# Antibody variants against the DRBM domain of Ribonuclease 3-like protein 2

Our target is the DRBM domain of Arabidopsis thaliana Ribonuclease 3-like protein 2: EPIVTLDDLQKQPQPVSMLFKLCHKHKKRIDIKNWKDGNVSIAVIYLDDELLASGRAENKDIARLIAAKEALRKLSE

Our first working design is this antibody Fv, numbered sequentially along each chain: VH: EVQLVQSGAEVKKPGSSVKVSCKASGYNFLIYLIHWVRQAPGQGLEWIGEIQVAKEKTKYNQKFKDRATLTVDKSTSTAYMELSSLRSEDTAVYYCARAYYVNYAYRMDVWGQGTLVTVSS VL: DIQMTQSPSSVSASVGDRVTITCKASQSVSDLLAWYQQKPGKSPKLLIYKVGNLESGVPSRFSDSGSGTDFTLTISSLQPEDFATYFCQQDRRYPFTFGGGTKVEIK

This is the structural model for those sequences.
């Protein structure tokens, strides 16, 4: 059973929050690490310690947003 | 400025082991993965495996699973590949490469200079 | 394992020529295909990843196309510094696999 449904993807106004809620609902451990690489912010998302998605942006919140959208897309497949 | 510097060439006898080091500098070692790839003389490239540095999680090409061990030392930003039970067909240049996982792709953008391992009696 | 087949195995061309290298996967890899350049005695250099994503510093004469199983790398106007062997590589499924290479020789 997919953690993320098609309906979940269509209701994606807050992808970071949605990712946490859906993973907790399905008893999956989600972990987002935030790093700096020079002037670039990096967000890396792990699901049960497996690399799931990442995002890069100058702004930390945008990097997290990009990573979370990628994670939701992967979990819907 | 981003560099992966590998240990020097090795000459080994069949049945022995080799441990190749790969020192990373110029970037945050924890963000990226390290992949290992080898190339026998005059031949193509063969993927050995990868290690996710932050979680120390490994994946191996099944061909090498019983003989290869990938590790990292986070305090020195160094990755290691150990290959045991060496045979003459293991003679190759061994490369480390950092990889960034983005949008489903493993982007292996920076490679070490390679380490020649020669296995002969 | 996904087999990657490159053709031709070698090509001789003149400066200014258009060169096309093909790569075929034994099963779909979607657009998760990369191209590398390797000069004698050097490590591979990433040119393009995930079809269409040109690495920074790679000249715009390099481009690729394809999806699924059939892919091409194109050098639109061959330069003397493009003498090298080119490899495709899929990263859709473990183990990642490479094509056998195409040696490009400048006349």

Every structure and binding outcome here is a computer prediction, with nothing measured in the lab.

Mutant 1. There is reason to expect that heavy-chain N28F+Y32T makes binding weaker. Both positions lie in CDR-H1, where N28 grazes target W35 and K36, and Y32 hydrogen-bonds to target D37. The mutant cannot be placed reliably. Threonine may be too short to reach D37, but we cannot separate the two edits. We keep neither.

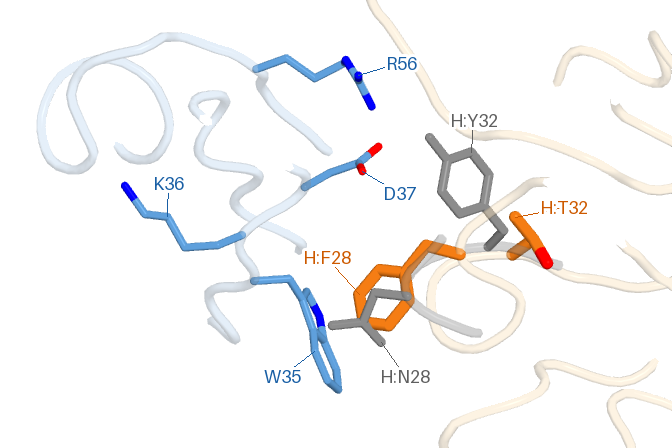
Heavy-chain N28F+Y32T, with old side chains in gray, new ones in orange, and target W35, K36, D37 and R56 in blue. Each close-up shows one of several predicted models, with close polar atoms joined by dashes; the discussion ignores those that don't recur across predictions.

Mutant 2. Heavy-chain Y100F behaves in the prediction as an improved binder. This CDR-H3 tyrosine rests against target R56, whereas phenylalanine also reaches target I42 and S54. Losing the hydroxyl plausibly lets the ring settle against the nonpolar isoleucine. Elsewhere, heavy-chain Q52 trades packing against target L51 for a hydrogen bond to target Y46, heavy-chain A54 meets target W35, and heavy-chain Y104 loses its packing against target R73. Y100F enters the working design.

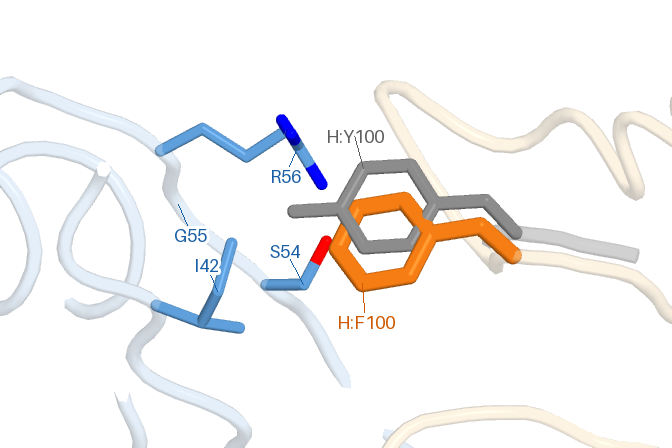
Heavy-chain Y100F beside target I42, S54, G55 and R56.

Mutant 3. The predicted outcome of heavy-chain I31W+Q52W is a large loss of binding. In the working design, I31 in CDR-H1 lies against target W35 and I42, and Q52 in CDR-H2 touches and hydrogen-bonds to target Y46. No dependable arrangement emerges for the mutant. Tryptophan may be too bulky at either site or both, and we drop the pair.

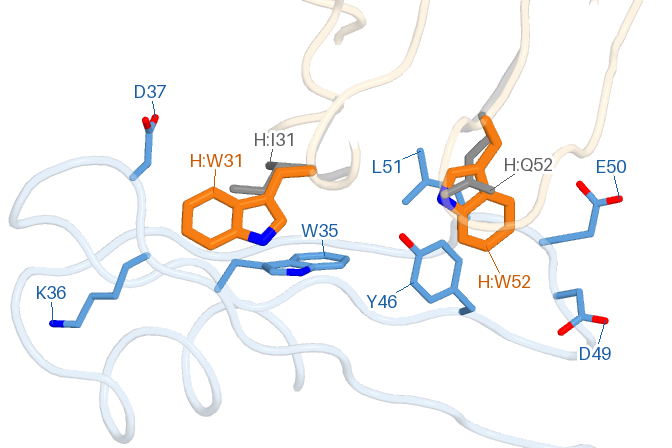
Heavy-chain I31W+Q52W, laid onto the earlier design's pose, near target W35, D37, Y46 and L51.

Mutant 4. The computed verdict on heavy-chain F100L is that binding worsens. Leucine keeps the contact with target R56 but gives up I42 and S54, and the hydrogen bond from heavy-chain Q52 to target Y46 goes too. A smaller, branched side chain seems unable to span the patch as a flat ring does. F100 stays.

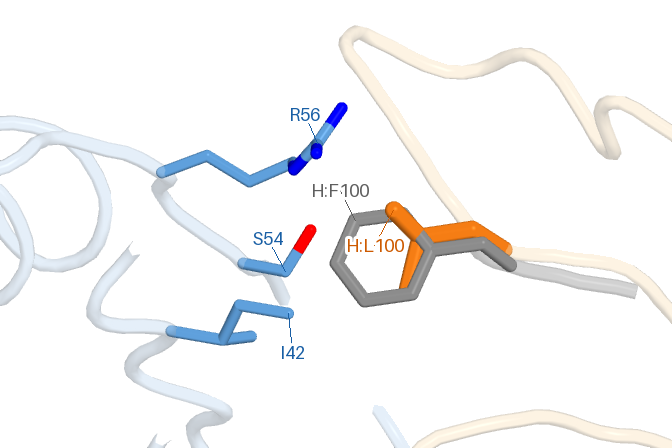
Heavy-chain F100L beside target I42, S54 and R56.

Mutant 5. As for heavy-chain Y104R, the antibody is predicted to bind about as well as before. This CDR-H3 tyrosine leans on target K74 and hydrogen-bonds to target E77. Arginine makes a salt bridge with E77 and a backbone hydrogen bond to target E70, but also approaches the positive target R73. Attraction and repulsion may cancel, and the working design is unchanged.

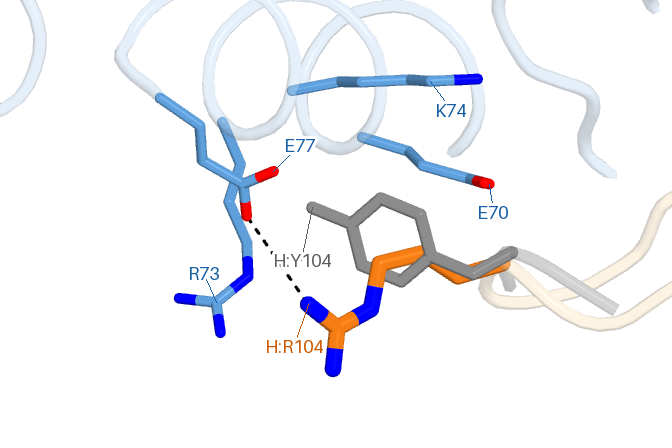
Heavy-chain Y104R beside target E70, R73, K74 and E77.

Mutant 6. Heavy-chain I31V+Y104F: probably a better binder, says the prediction. Valine keeps isoleucine's contacts with target W35 and I42. Phenylalanine gives up the hydrogen bond to target E77 and lies against target R73 as well as K74, presumably along their hydrocarbon stems. Meanwhile, heavy-chain N28 gains hydrogen bonds to target K36 and D37, and heavy-chain Q52 loosens from target Y46. We cannot credit either edit alone, and we carry both forward.

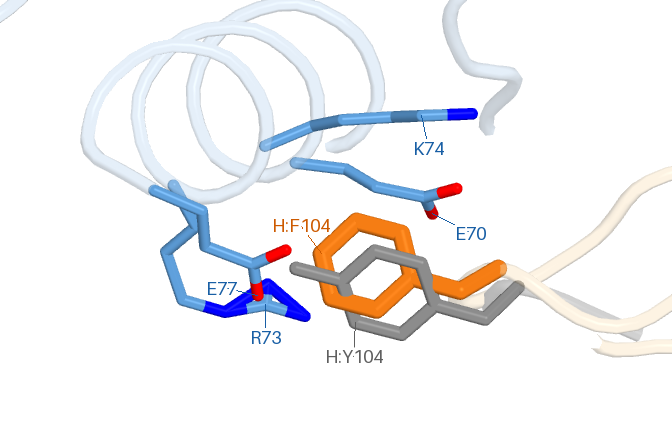
Heavy-chain Y104F beside target E70, R73, K74 and E77.

Mutant 7. We have reason to expect that heavy-chain F100K makes binding much weaker. Phenylalanine covers target I42, S54 and R56; with lysine, the complex has no trustworthy geometry. A likely explanation is that we remove the ring and also put a positive charge near R56. We keep F100.

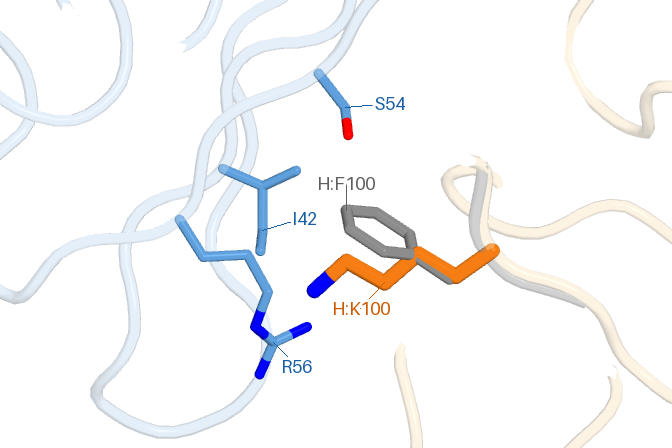
Heavy-chain F100K, laid onto the earlier design's pose, near target I42, S54 and R56.

Mutant 8. Heavy-chain Y101W is modelled as a severely compromised binder. This CDR-H3 tyrosine lies along target strand residues L51, L52 and A53, makes a backbone hydrogen bond to target S54, and hydrogen-bonds to target K74 in a helix. The mutant's placement is uncertain, but a larger ring without the hydroxyl may be unable to bridge strand and helix. Y101 stays.

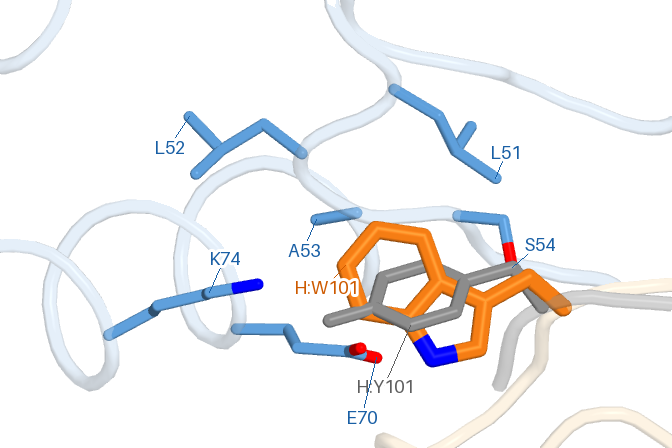
Heavy-chain Y101W beside target L51, L52, A53, S54 and K74.

Mutant 9. The expected outcome of heavy-chain Q52F is a large loss of binding. The glutamine now only brushes target Y46, D49, E50 and L51, so its contacts alone do not explain the drop, and the mutant gives no reliable structure. Perhaps a rigid ring fits poorly beside this partly acidic surface. We keep Q52.

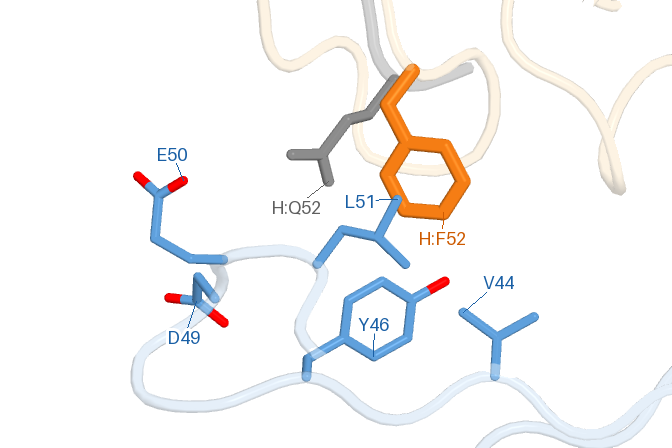
Heavy-chain Q52F beside target Y46, D49, E50 and L51.

Mutant 10. The computed verdict on heavy-chain K57R is that binding holds steady. At this CDR-H2 position, both lysine and arginine touch target E50 and form a salt bridge with it, which suggests that either positive group serves. The working design keeps lysine.

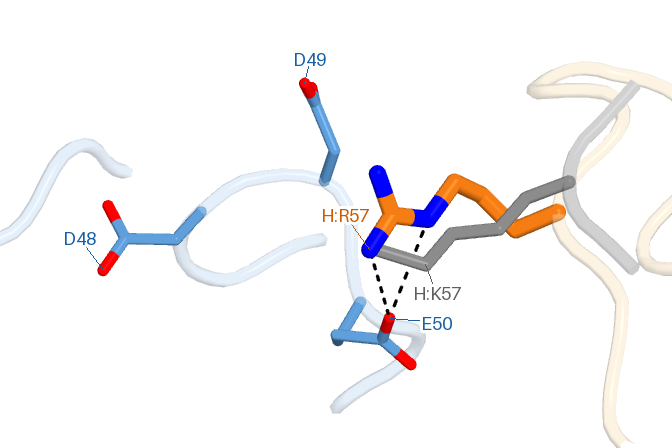
Heavy-chain K57R beside target D48, D49 and E50.

Mutant 11. As for heavy-chain V102M, the antibody is predicted to bind better. The short CDR-H3 valine only skims target S54 and E70, while methionine settles against target G55 and R56. Glycine leaves the strand's backbone exposed, and a long, flexible side chain is plausibly suited to covering it. V102M joins the working design.

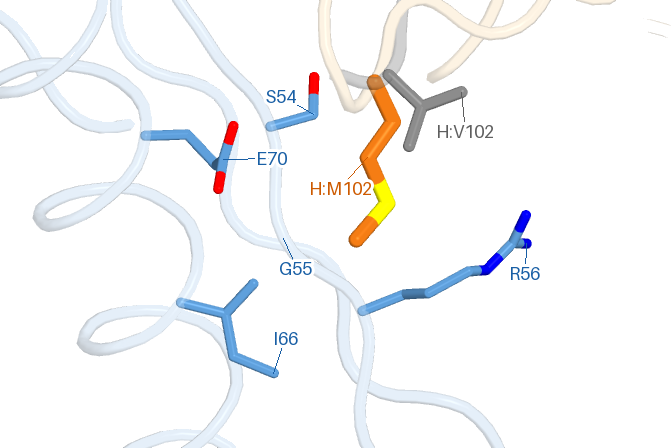
Heavy-chain V102M beside target S54, G55, R56, I66 and E70.

Mutant 12. Heavy-chain K57R, now alongside M102: probably a neutral change, by computation. Arginine preserves the salt bridge with target E50 and adds packing against target D49 and E50. Extra contact evidently need not bring a gain, and we again keep lysine.

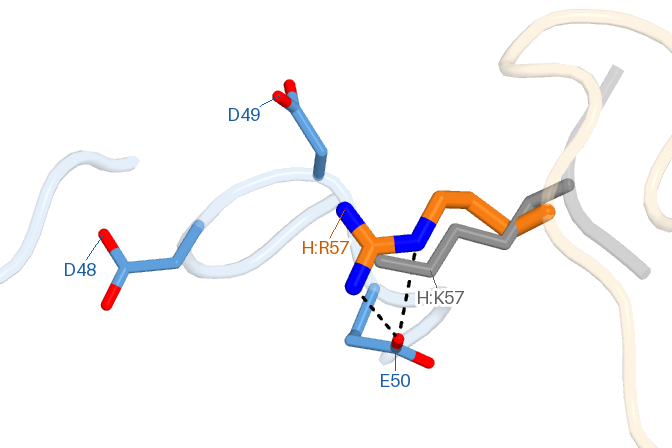
Heavy-chain K57R with target D48, D49 and E50.

Mutant 13. There is reason to expect that heavy-chain N103T makes binding neither stronger nor weaker. At this CDR-H3 position, asparagine and threonine both make only glancing contact with target E70, so there seems little to gain or lose. N103 stays.

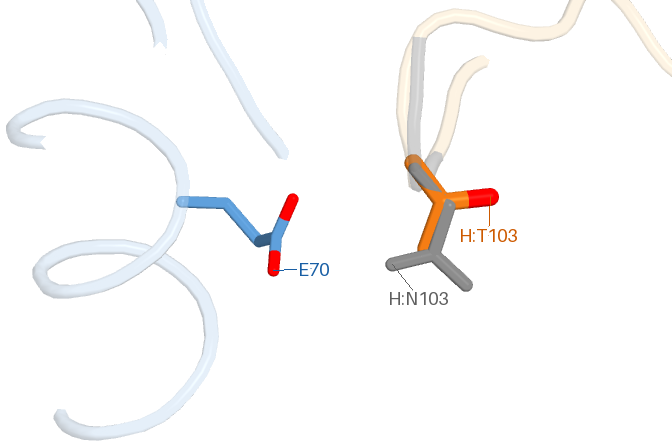
Heavy-chain N103T beside target E70.

Mutant 14. Heavy-chain F104L behaves in the prediction as a binder equivalent to the working design. Leucine keeps the packing against target K74 but not R73, while heavy-chain M102 picks up target S54. An aromatic ring appears optional here, but we retain F104.

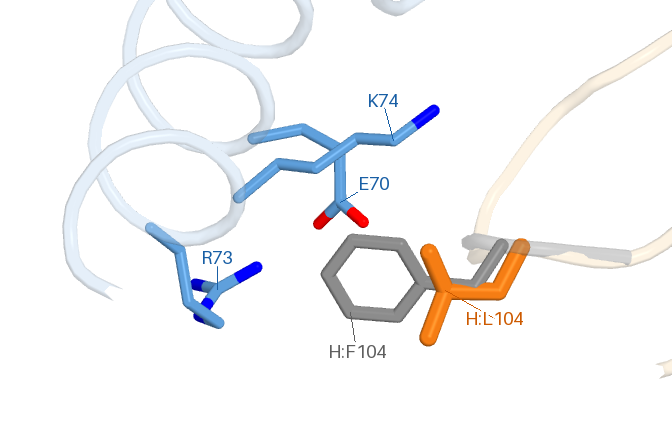
Heavy-chain F104L beside target E70, R73 and K74.

Mutant 15. The modelled outcome of heavy-chain F100W is a large loss of binding. Tryptophan touches target I42, S54 and R56, just as phenylalanine does, although heavy-chain M102 loses its contact with R56. The bigger ring may crowd its neighbour, but these contacts hardly account for so large a drop. We keep F100.

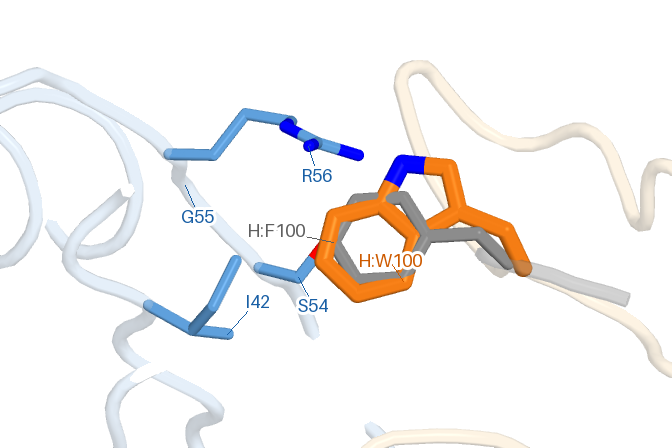
Heavy-chain F100W beside target I42, S54, G55 and R56.

Our best design is therefore mutant 11, which carries heavy-chain I31V+Y100F+V102M+Y104F. It is predicted to bind far better than the start, with moderate confidence in the modelled interface.

Here is its sequence: VH: EVQLVQSGAEVKKPGSSVKVSCKASGYNFLVYLIHWVRQAPGQGLEWIGEIQVAKEKTKYNQKFKDRATLTVDKSTSTAYMELSSLRSEDTAVYYCARAFYMNFAYRMDVWGQGTLVTVSS VL: DIQMTQSPSSVSASVGDRVTITCKASQSVSDLLAWYQQKPGKSPKLLIYKVGNLESGVPSRFSDSGSGTDFTLTISSLQPEDFATYFCQQDRRYPFTFGGGTKVEIK

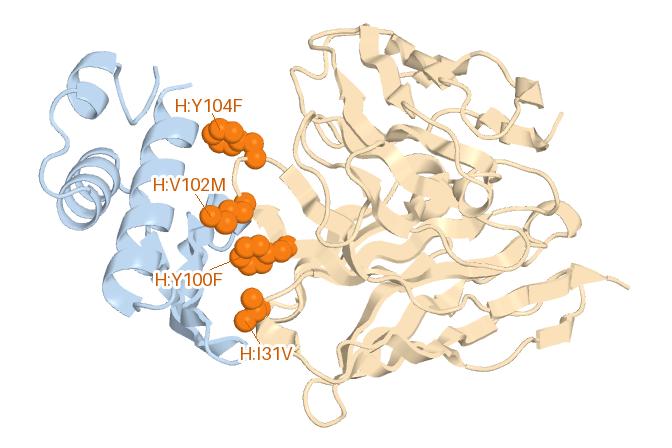
The whole final complex, with the target pale blue, the antibody pale orange, and side chains that differ from the start as orange spheres.

So what does this target want? The predictions favor an interface carried by the heavy chain, with CDR-H3 spread over a target strand and the adjoining helix. At heavy-chain 100, facing target I42, S54 and R56, they prefer phenylalanine to tyrosine or leucine, and strongly prefer it to lysine or tryptophan. They favor tyrosine at heavy-chain 101, linking strand and helix, and methionine's reach at 102. Heavy-chain 104 is more tolerant: phenylalanine arrives in an improved pair with V31, and leucine does about as well.

Around that core, the favored design covers target W35 with the nonpolar heavy-chain L30, V31 and A54, and hydrogen-bonds to target D37 through heavy-chain N28 and Y32. It meets target D31, D49 and E50 with the positive heavy-chain K55, K57 and K59, and arginine serves equally at 57. The predictions argue against phenylalanine at heavy-chain 52, tryptophan at 100 or 101, and the heavy-chain pairs N28F+Y32T and I31W+Q52W. On this surface, they favor a side chain matched to its site over one that is simply bigger.